Our target is a fibronectin type-III domain of the human netrin receptor DCC.

Target sequence: QPSSLHVRPQTNCIIMSWTPPLNPNIVVRGYIIGYGVGSPYAETVRVDSKQRYYSIERLESSSHYVISLKAFNNAGEGVPLYESATTRSITDPT

Starting minibinder: SYLAGIMRAAARVLRILRRRLRQVGGDSKARRKIRLSIAFVRRVRREARRQRAQSLAAYQEFLALARALLRFADRVVETAERRRRNQ

Backbone model:
Amino acid sequence: QPSSLHVRPQTNCIIMSWTPPLNPNIVVRGYIIGYGVGSPYAETVRVDSKQRYYSIERLESSSHYVISLKAFNNAGEGVPLYESATTRSITDPT
Amino acid sequence: SYLAGIMRAAARVLRILRRRLRQVGGDSKARRKIRLSIAFVRRVRREARRQRAQSLAAYQEFLALARALLRFADRVVETAERRRRNQ
Repeated sequence: QPSSLHVRPQTNCIIMSWTPPLNPNIVVRGYIIGYGVGSPYAETVRVDSKQRYYSIERLESSSHYVISLKAFNNAGEGVPLYESATTRSITDPT
Repeated sequence: SYLAGIMRAAARVLRILRRRLRQVGGDSKARRKIRLSIAFVRRVRREARRQRAQSLAAYQEFLALARALLRFADRVVETAERRRRNQ
């Protein structure tokens, strides 16, 4: 299981960043990112074990998403972390 | 037990999501989004019960998932309420 997950929503993307599992004896082969509307199952992406960030692209603006992140190795998949995020409006002036 | 904790938390989450579903009334987009989360919680509950082996970590993961889903539903309701007011 990753030790943390932080999400930063943008207009058409959500930037994820995370930290690896705390136990140094765990050899992570990669991470699985899930995201979607209403659940984190609609789309999945695998990234390599050296990745610490990922940008979920081509999202609709002003839209609500649920995001998951888990690590995997030869023994299987770890316990996921979850977040929710809302992309910003195209015309969202500050 | 931790399984019992997950079952109680899931029941509470489903009660809240069903309330959110009523709050959005006939807004079909909002209803669909909340129904997806309800279906997902029901699946997670079934899998937890089937496996029967539960830990503190599994319980804490479920609570984190629940919080994310409830935040999602709150946003869906807010958007639906804005649409209704703007008619």

Every structure here is computed, and every binding outcome is inferred from those models rather than measured.

We begin with A80V, and this mutant is predicted to perform worse against the target than the parent sequence, meaning the best design so far. Binder A80, on helix 3, has no stable contact with the target, yet with valine there the binder cannot be placed reliably. The contacts don't explain why, and we keep alanine.

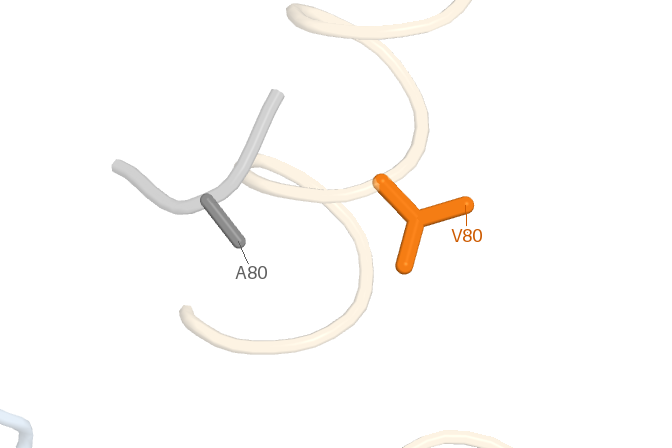
Here is A80V, with the old side chain gray and the new one orange; target residues, blue in these close-ups, are too distant to appear. Each close-up shows one of several predicted models, with close polar atoms joined by dashes; the discussion ignores those that don't recur across predictions.

Next comes V76H, which our calculations indicate disfavors complex formation. In the parent sequence, this helix 3 valine rests against target H64, while the mutant has no convincing bound arrangement. A larger, more polar ring may fit poorly beside the target's histidine, and the edit is dropped.

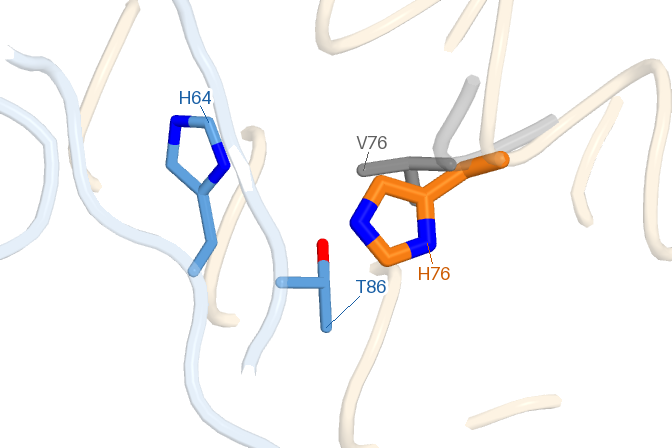
V76H is shown with target H64 and T86.

For S37H together with R75T, the predicted outcome is a loss of affinity. Binder S37, on helix 2, hydrogen bonds to the backbone of target G38. Binder R75, on helix 3, lies against target H64 and makes a backbone hydrogen bond with it. The mutant's placement is uncertain, and either edit could be responsible. We keep neither.

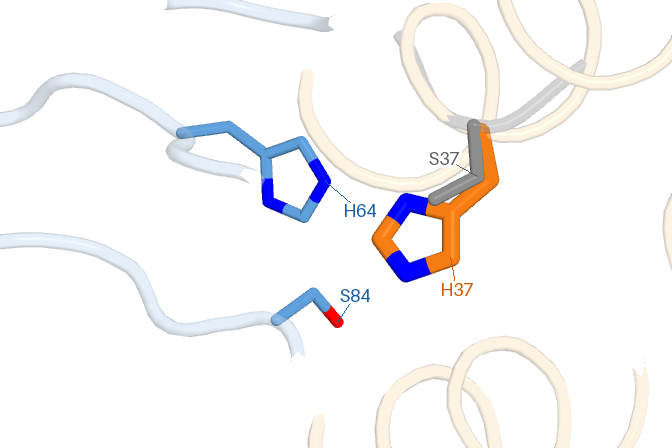
S37H is shown with target H64 and S84.

With F40E, modelled affinity is maintained. The helix 2 phenylalanine covers target loop residues S39, P40 and Y41. Glutamate still touches S39 and Y41, giving up P40 but adding a hydrogen bond to S39. Elsewhere, binder R75 gains a hydrogen bond to target T86, and binder E61 loses one to target Y82. These trades may simply cancel, and the parent sequence stays.

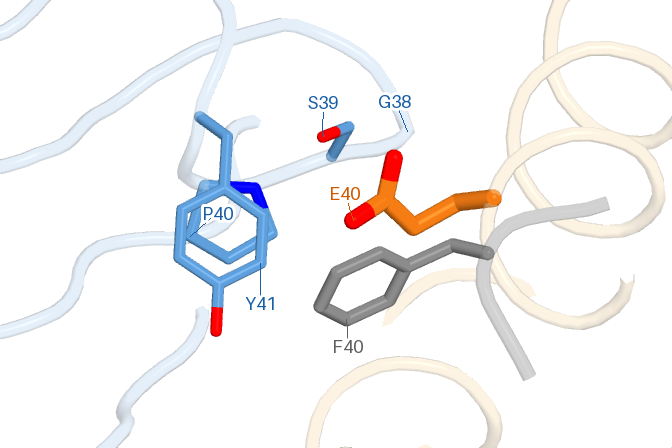
F40E appears beside target G38, S39, P40 and Y41.

Adding A68V and F72A to helix 3 is expected to make binding weaker. Binder A68 sits against target Y82, while binder F72 reaches across target V37, G38, H64, Y65 and V66. The mutant gives no trustworthy complex. Removing so broad a contact could be costly in this sequence, but we cannot separate the two edits, and the pair is set aside.

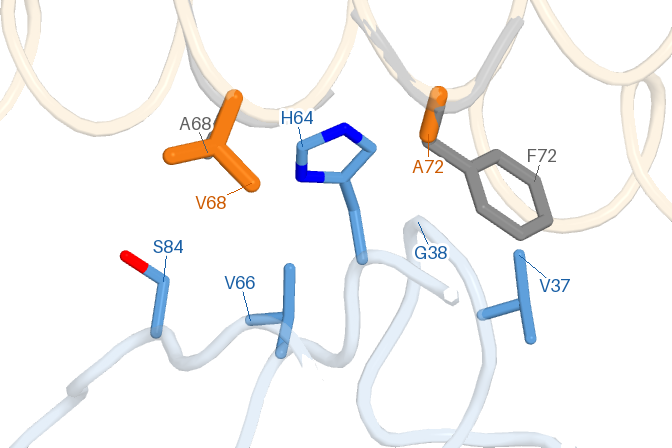
F72A and A68V are shown with target V37, G38, H64, V66 and S84.

The F40M mutant is predicted to perform worse than the parent sequence. Methionine replaces the ring that lies on target S39, P40 and Y41, and the binder's position becomes uncertain. We might blame the missing ring, but glutamate lacks it too and is tolerated. Hydrophobicity alone seems insufficient here, and F40 stays.

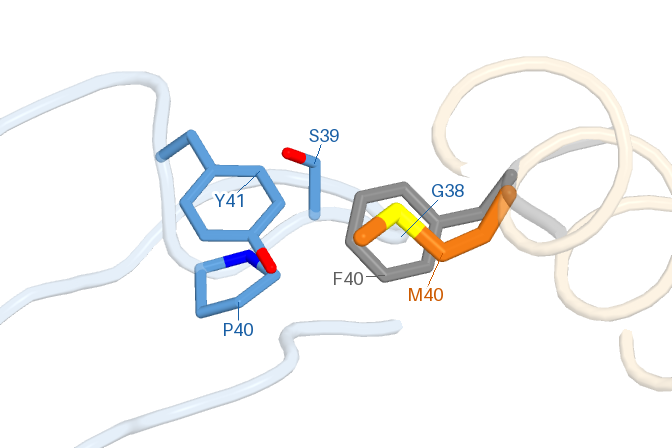
F40M appears beside target G38, S39, P40 and Y41.

Now take L65H with V76T, which our calculations indicate disfavors the complex. On helix 3, L65 normally leans on target Y82, and V76 on target H64. Both edits make a nonpolar contact more polar, which may make it harder to bury. With no dependable model of the bound mutant, that remains a guess about the pair, and neither edit is kept.

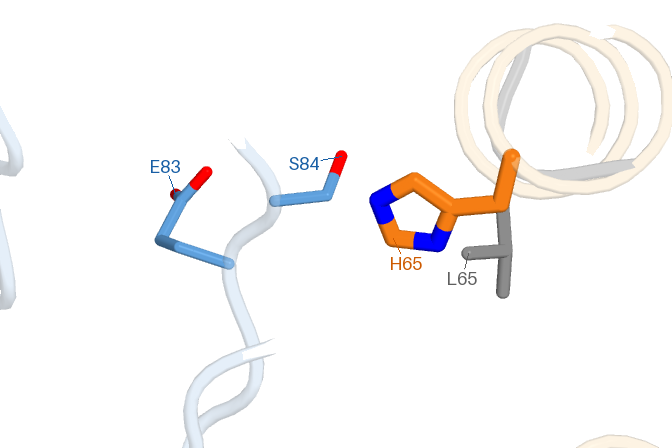
L65H is shown with target E83 and S84.

For A64Y, the prediction is a loss of affinity. This helix 3 alanine only grazes target Y82, and the tyrosine mutant finds no well-defined binding position. There may be too little room for a large ring at this edge of the interface. Our parent sequence is still the starting design.

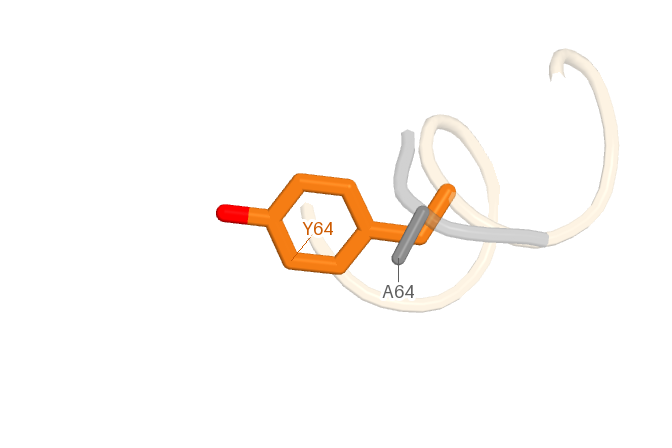
A64Y is shown with no target residue near enough to draw.

With S37T and A68V together, predicted affinity increases greatly. On helix 2, threonine gives up serine's hydrogen bond to the backbone of target G38 and only brushes that residue. On helix 3, valine keeps alanine's contact with target Y82 and extends it to E83.

Fuller packing along that target strand is a plausible explanation, but neither edit is tested alone. Remember, too, that A68V fares poorly when paired with F72A. We credit the combination, and this mutant becomes the parent sequence.

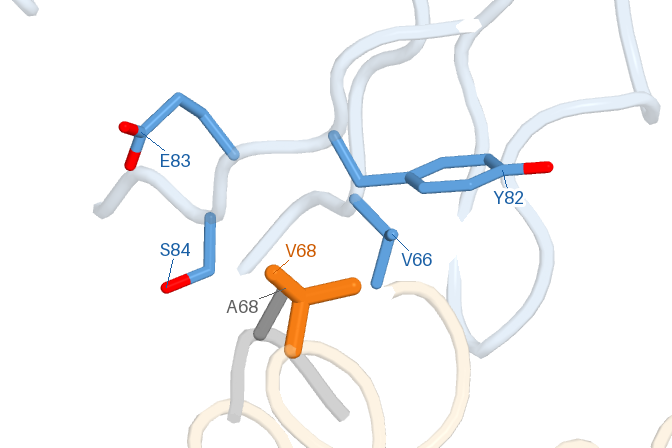
A68V is shown with target V66, Y82, E83 and S84.

Adding K33E is expected to make binding slightly tighter. The edit reverses a charge on helix 2, yet both side chains rest against target V37. The differences appear elsewhere: binder K29 gains hydrogen bonds to target S63 and the backbone of S62, while binder R75 loses its packing and backbone hydrogen bond with target H64. Perhaps glutamate helps orient K29, one helical turn away. We carry K33E forward.

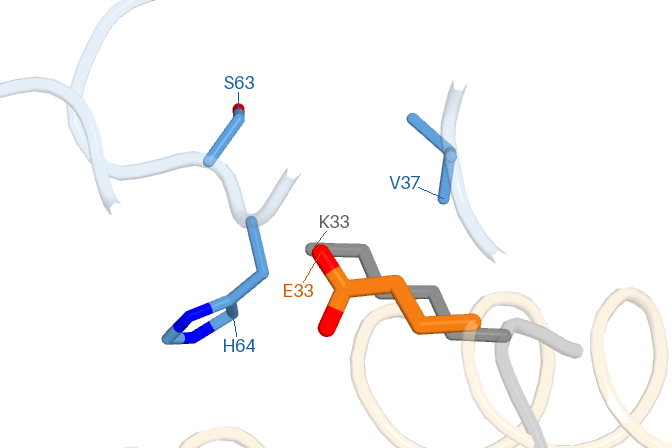
K33E appears with target V37, S63 and H64.

The G26D mutant is predicted to perform on par with the parent sequence. This position lies in a binder loop, where neither glycine nor aspartate makes a lasting target contact. Binder A64 picks up contact with target Y82, and binder K29 loses its bond to the backbone of target S62. Those shifts bring no apparent net benefit, so glycine remains.

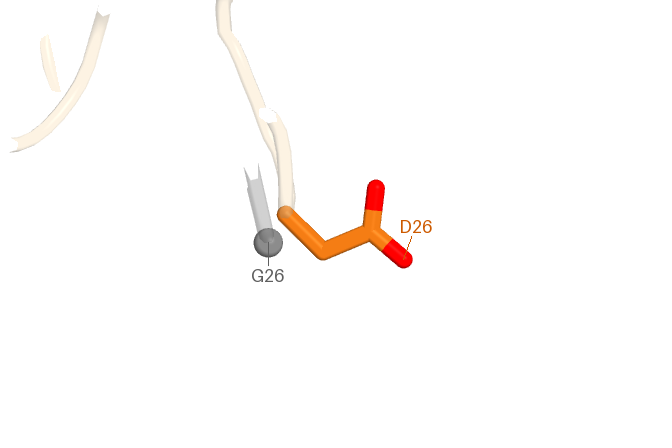
G26D is shown with no target residue close enough to include.

Turning to R75S, our calculations indicate that it favors complex formation. In the current parent sequence, this helix 3 arginine only skims target H64 and T86. With serine, the backbone hydrogen bond to H64 returns. A short side chain may let the helix settle more easily than a long, flexible one that contributes little. R75S joins the parent sequence.

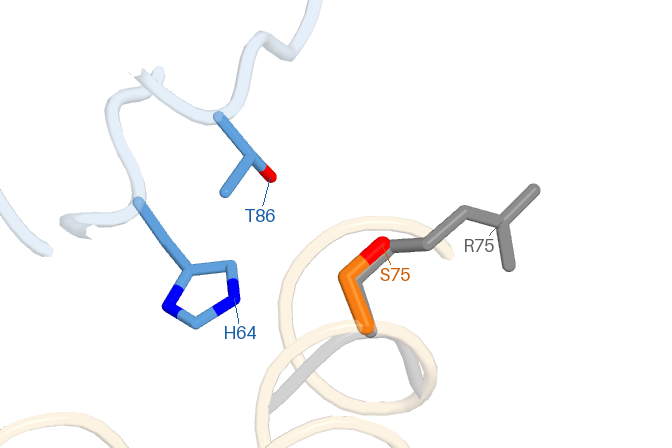
R75S is shown with target H64 and T86.

For T79S, the predicted outcome is essentially no change in affinity. Threonine, one turn farther along helix 3, both hydrogen bonds to target H64 and nestles against it. Serine keeps only the hydrogen bond, which suggests that the extra methyl group adds little. We stay with threonine.

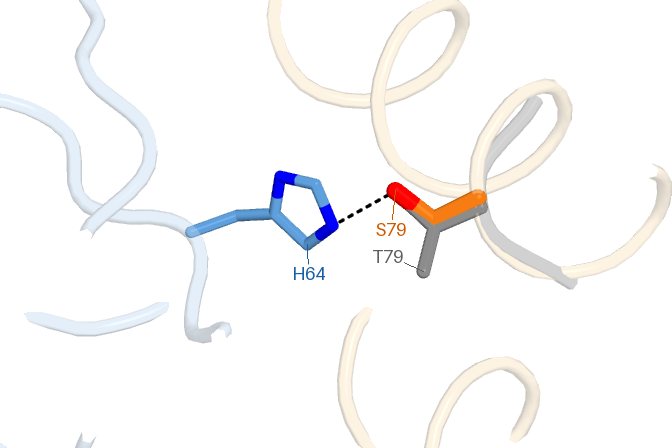
T79S appears beside target H64.

With F72T, computed affinity increases. The helix 3 phenylalanine spans target V37, G38, H64, Y65 and V66, whereas threonine touches just H64 and V66. Meanwhile, binder K29 gains packing against target S62. So a broader contact need not be a better one: in this sequence, the smaller side chain may let both helices sit more comfortably on the target. This mutant becomes the parent sequence.

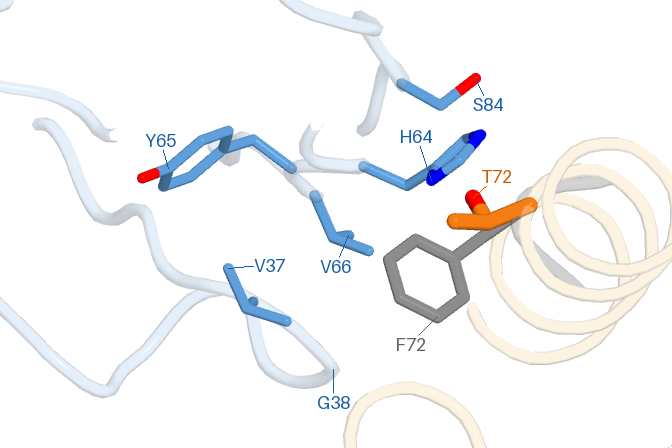
F72T is shown with target V37, G38, H64, Y65, V66 and S84.

Making the edit T72A is expected to leave binding about the same. Threonine's packing on target H64 and V66 gives way to glancing contacts with those residues and S84, while binder E33 now reaches target H64, perhaps compensating. We keep threonine.

Notice that alanine at binder position 72 is now tolerated alongside V68, although the same pair hurts the starting design. The difference is the presence of S37T, K33E and R75S, so the value of a side chain here appears to depend on the rest of the binder.

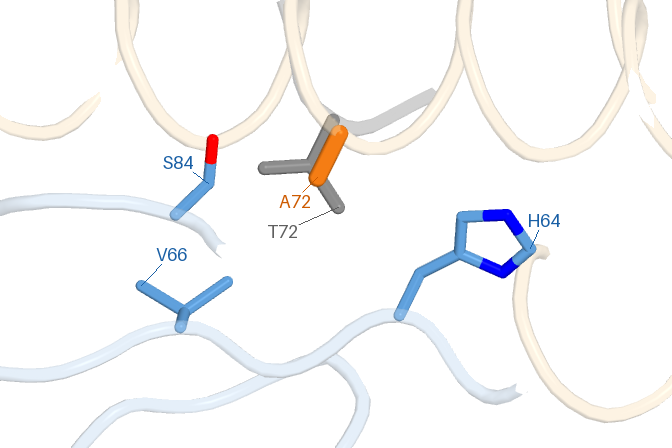
T72A is shown with target H64, V66 and S84.

The best design overall carries K33E, S37T, A68V, F72T and R75S. It is predicted to be far better than the starting design, and its interface is modelled with confidence.

Final sequence: SYLAGIMRAAARVLRILRRRLRQVGGDSKARREIRLTIAFVRRVRREARRQRAQSLAAYQEFLALARVLLRTADSVVETAERRRRNQ

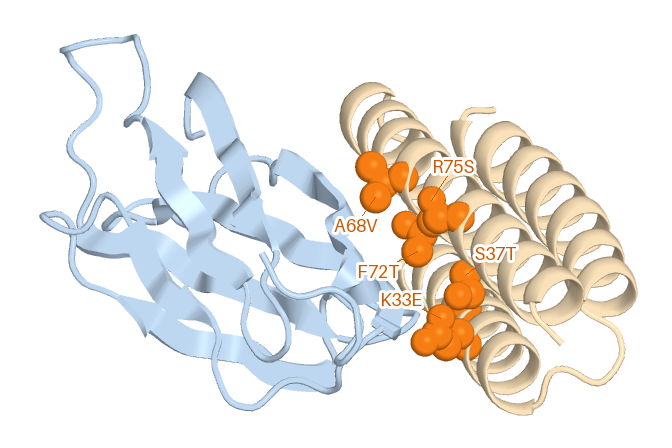
The whole final complex is shown with the target pale blue, the binder pale orange and the side chains that differ from the start as orange spheres.

So what does this target want from a binder? The predictions favor a helix 3 that runs along the target's strands, with nonpolar side chains of moderate size. Binder L65 meets target P40 and Y82, V68 lies along target Y82, E83 and S84, and L69 covers target V66. Polar contacts accompany them: binder E61 hydrogen bonds to target Y82, and binder R71 forms a salt bridge with target E83. E61, L69 and R71 are never edited, so their roles rest on the models' contacts alone.

Around target H64, the predictions favor compact binder side chains: threonine or alanine at 72 once the other edits are present, serine at 75, valine at 76, and a small hydroxyl-bearing residue at 79. On helix 2, they favor T37 in combination with V68 on helix 3 and, slightly, glutamate at 33. In the final model, binder E33 and L36 touch target V37, E33 also hydrogen bonds to target H64, and binder K29 hydrogen bonds to target S63. At binder position 40, either phenylalanine or glutamate suits the target loop from S39 to Y41.

The predictions argue against methionine at binder position 40, tyrosine at 64, histidine at 76 and valine at 80. They also disfavor S37H with R75T, and L65H with V76T, though only as pairs. All of these are tried in the starting design, and position 72 reminds us that a preference can shift as the surrounding sequence changes.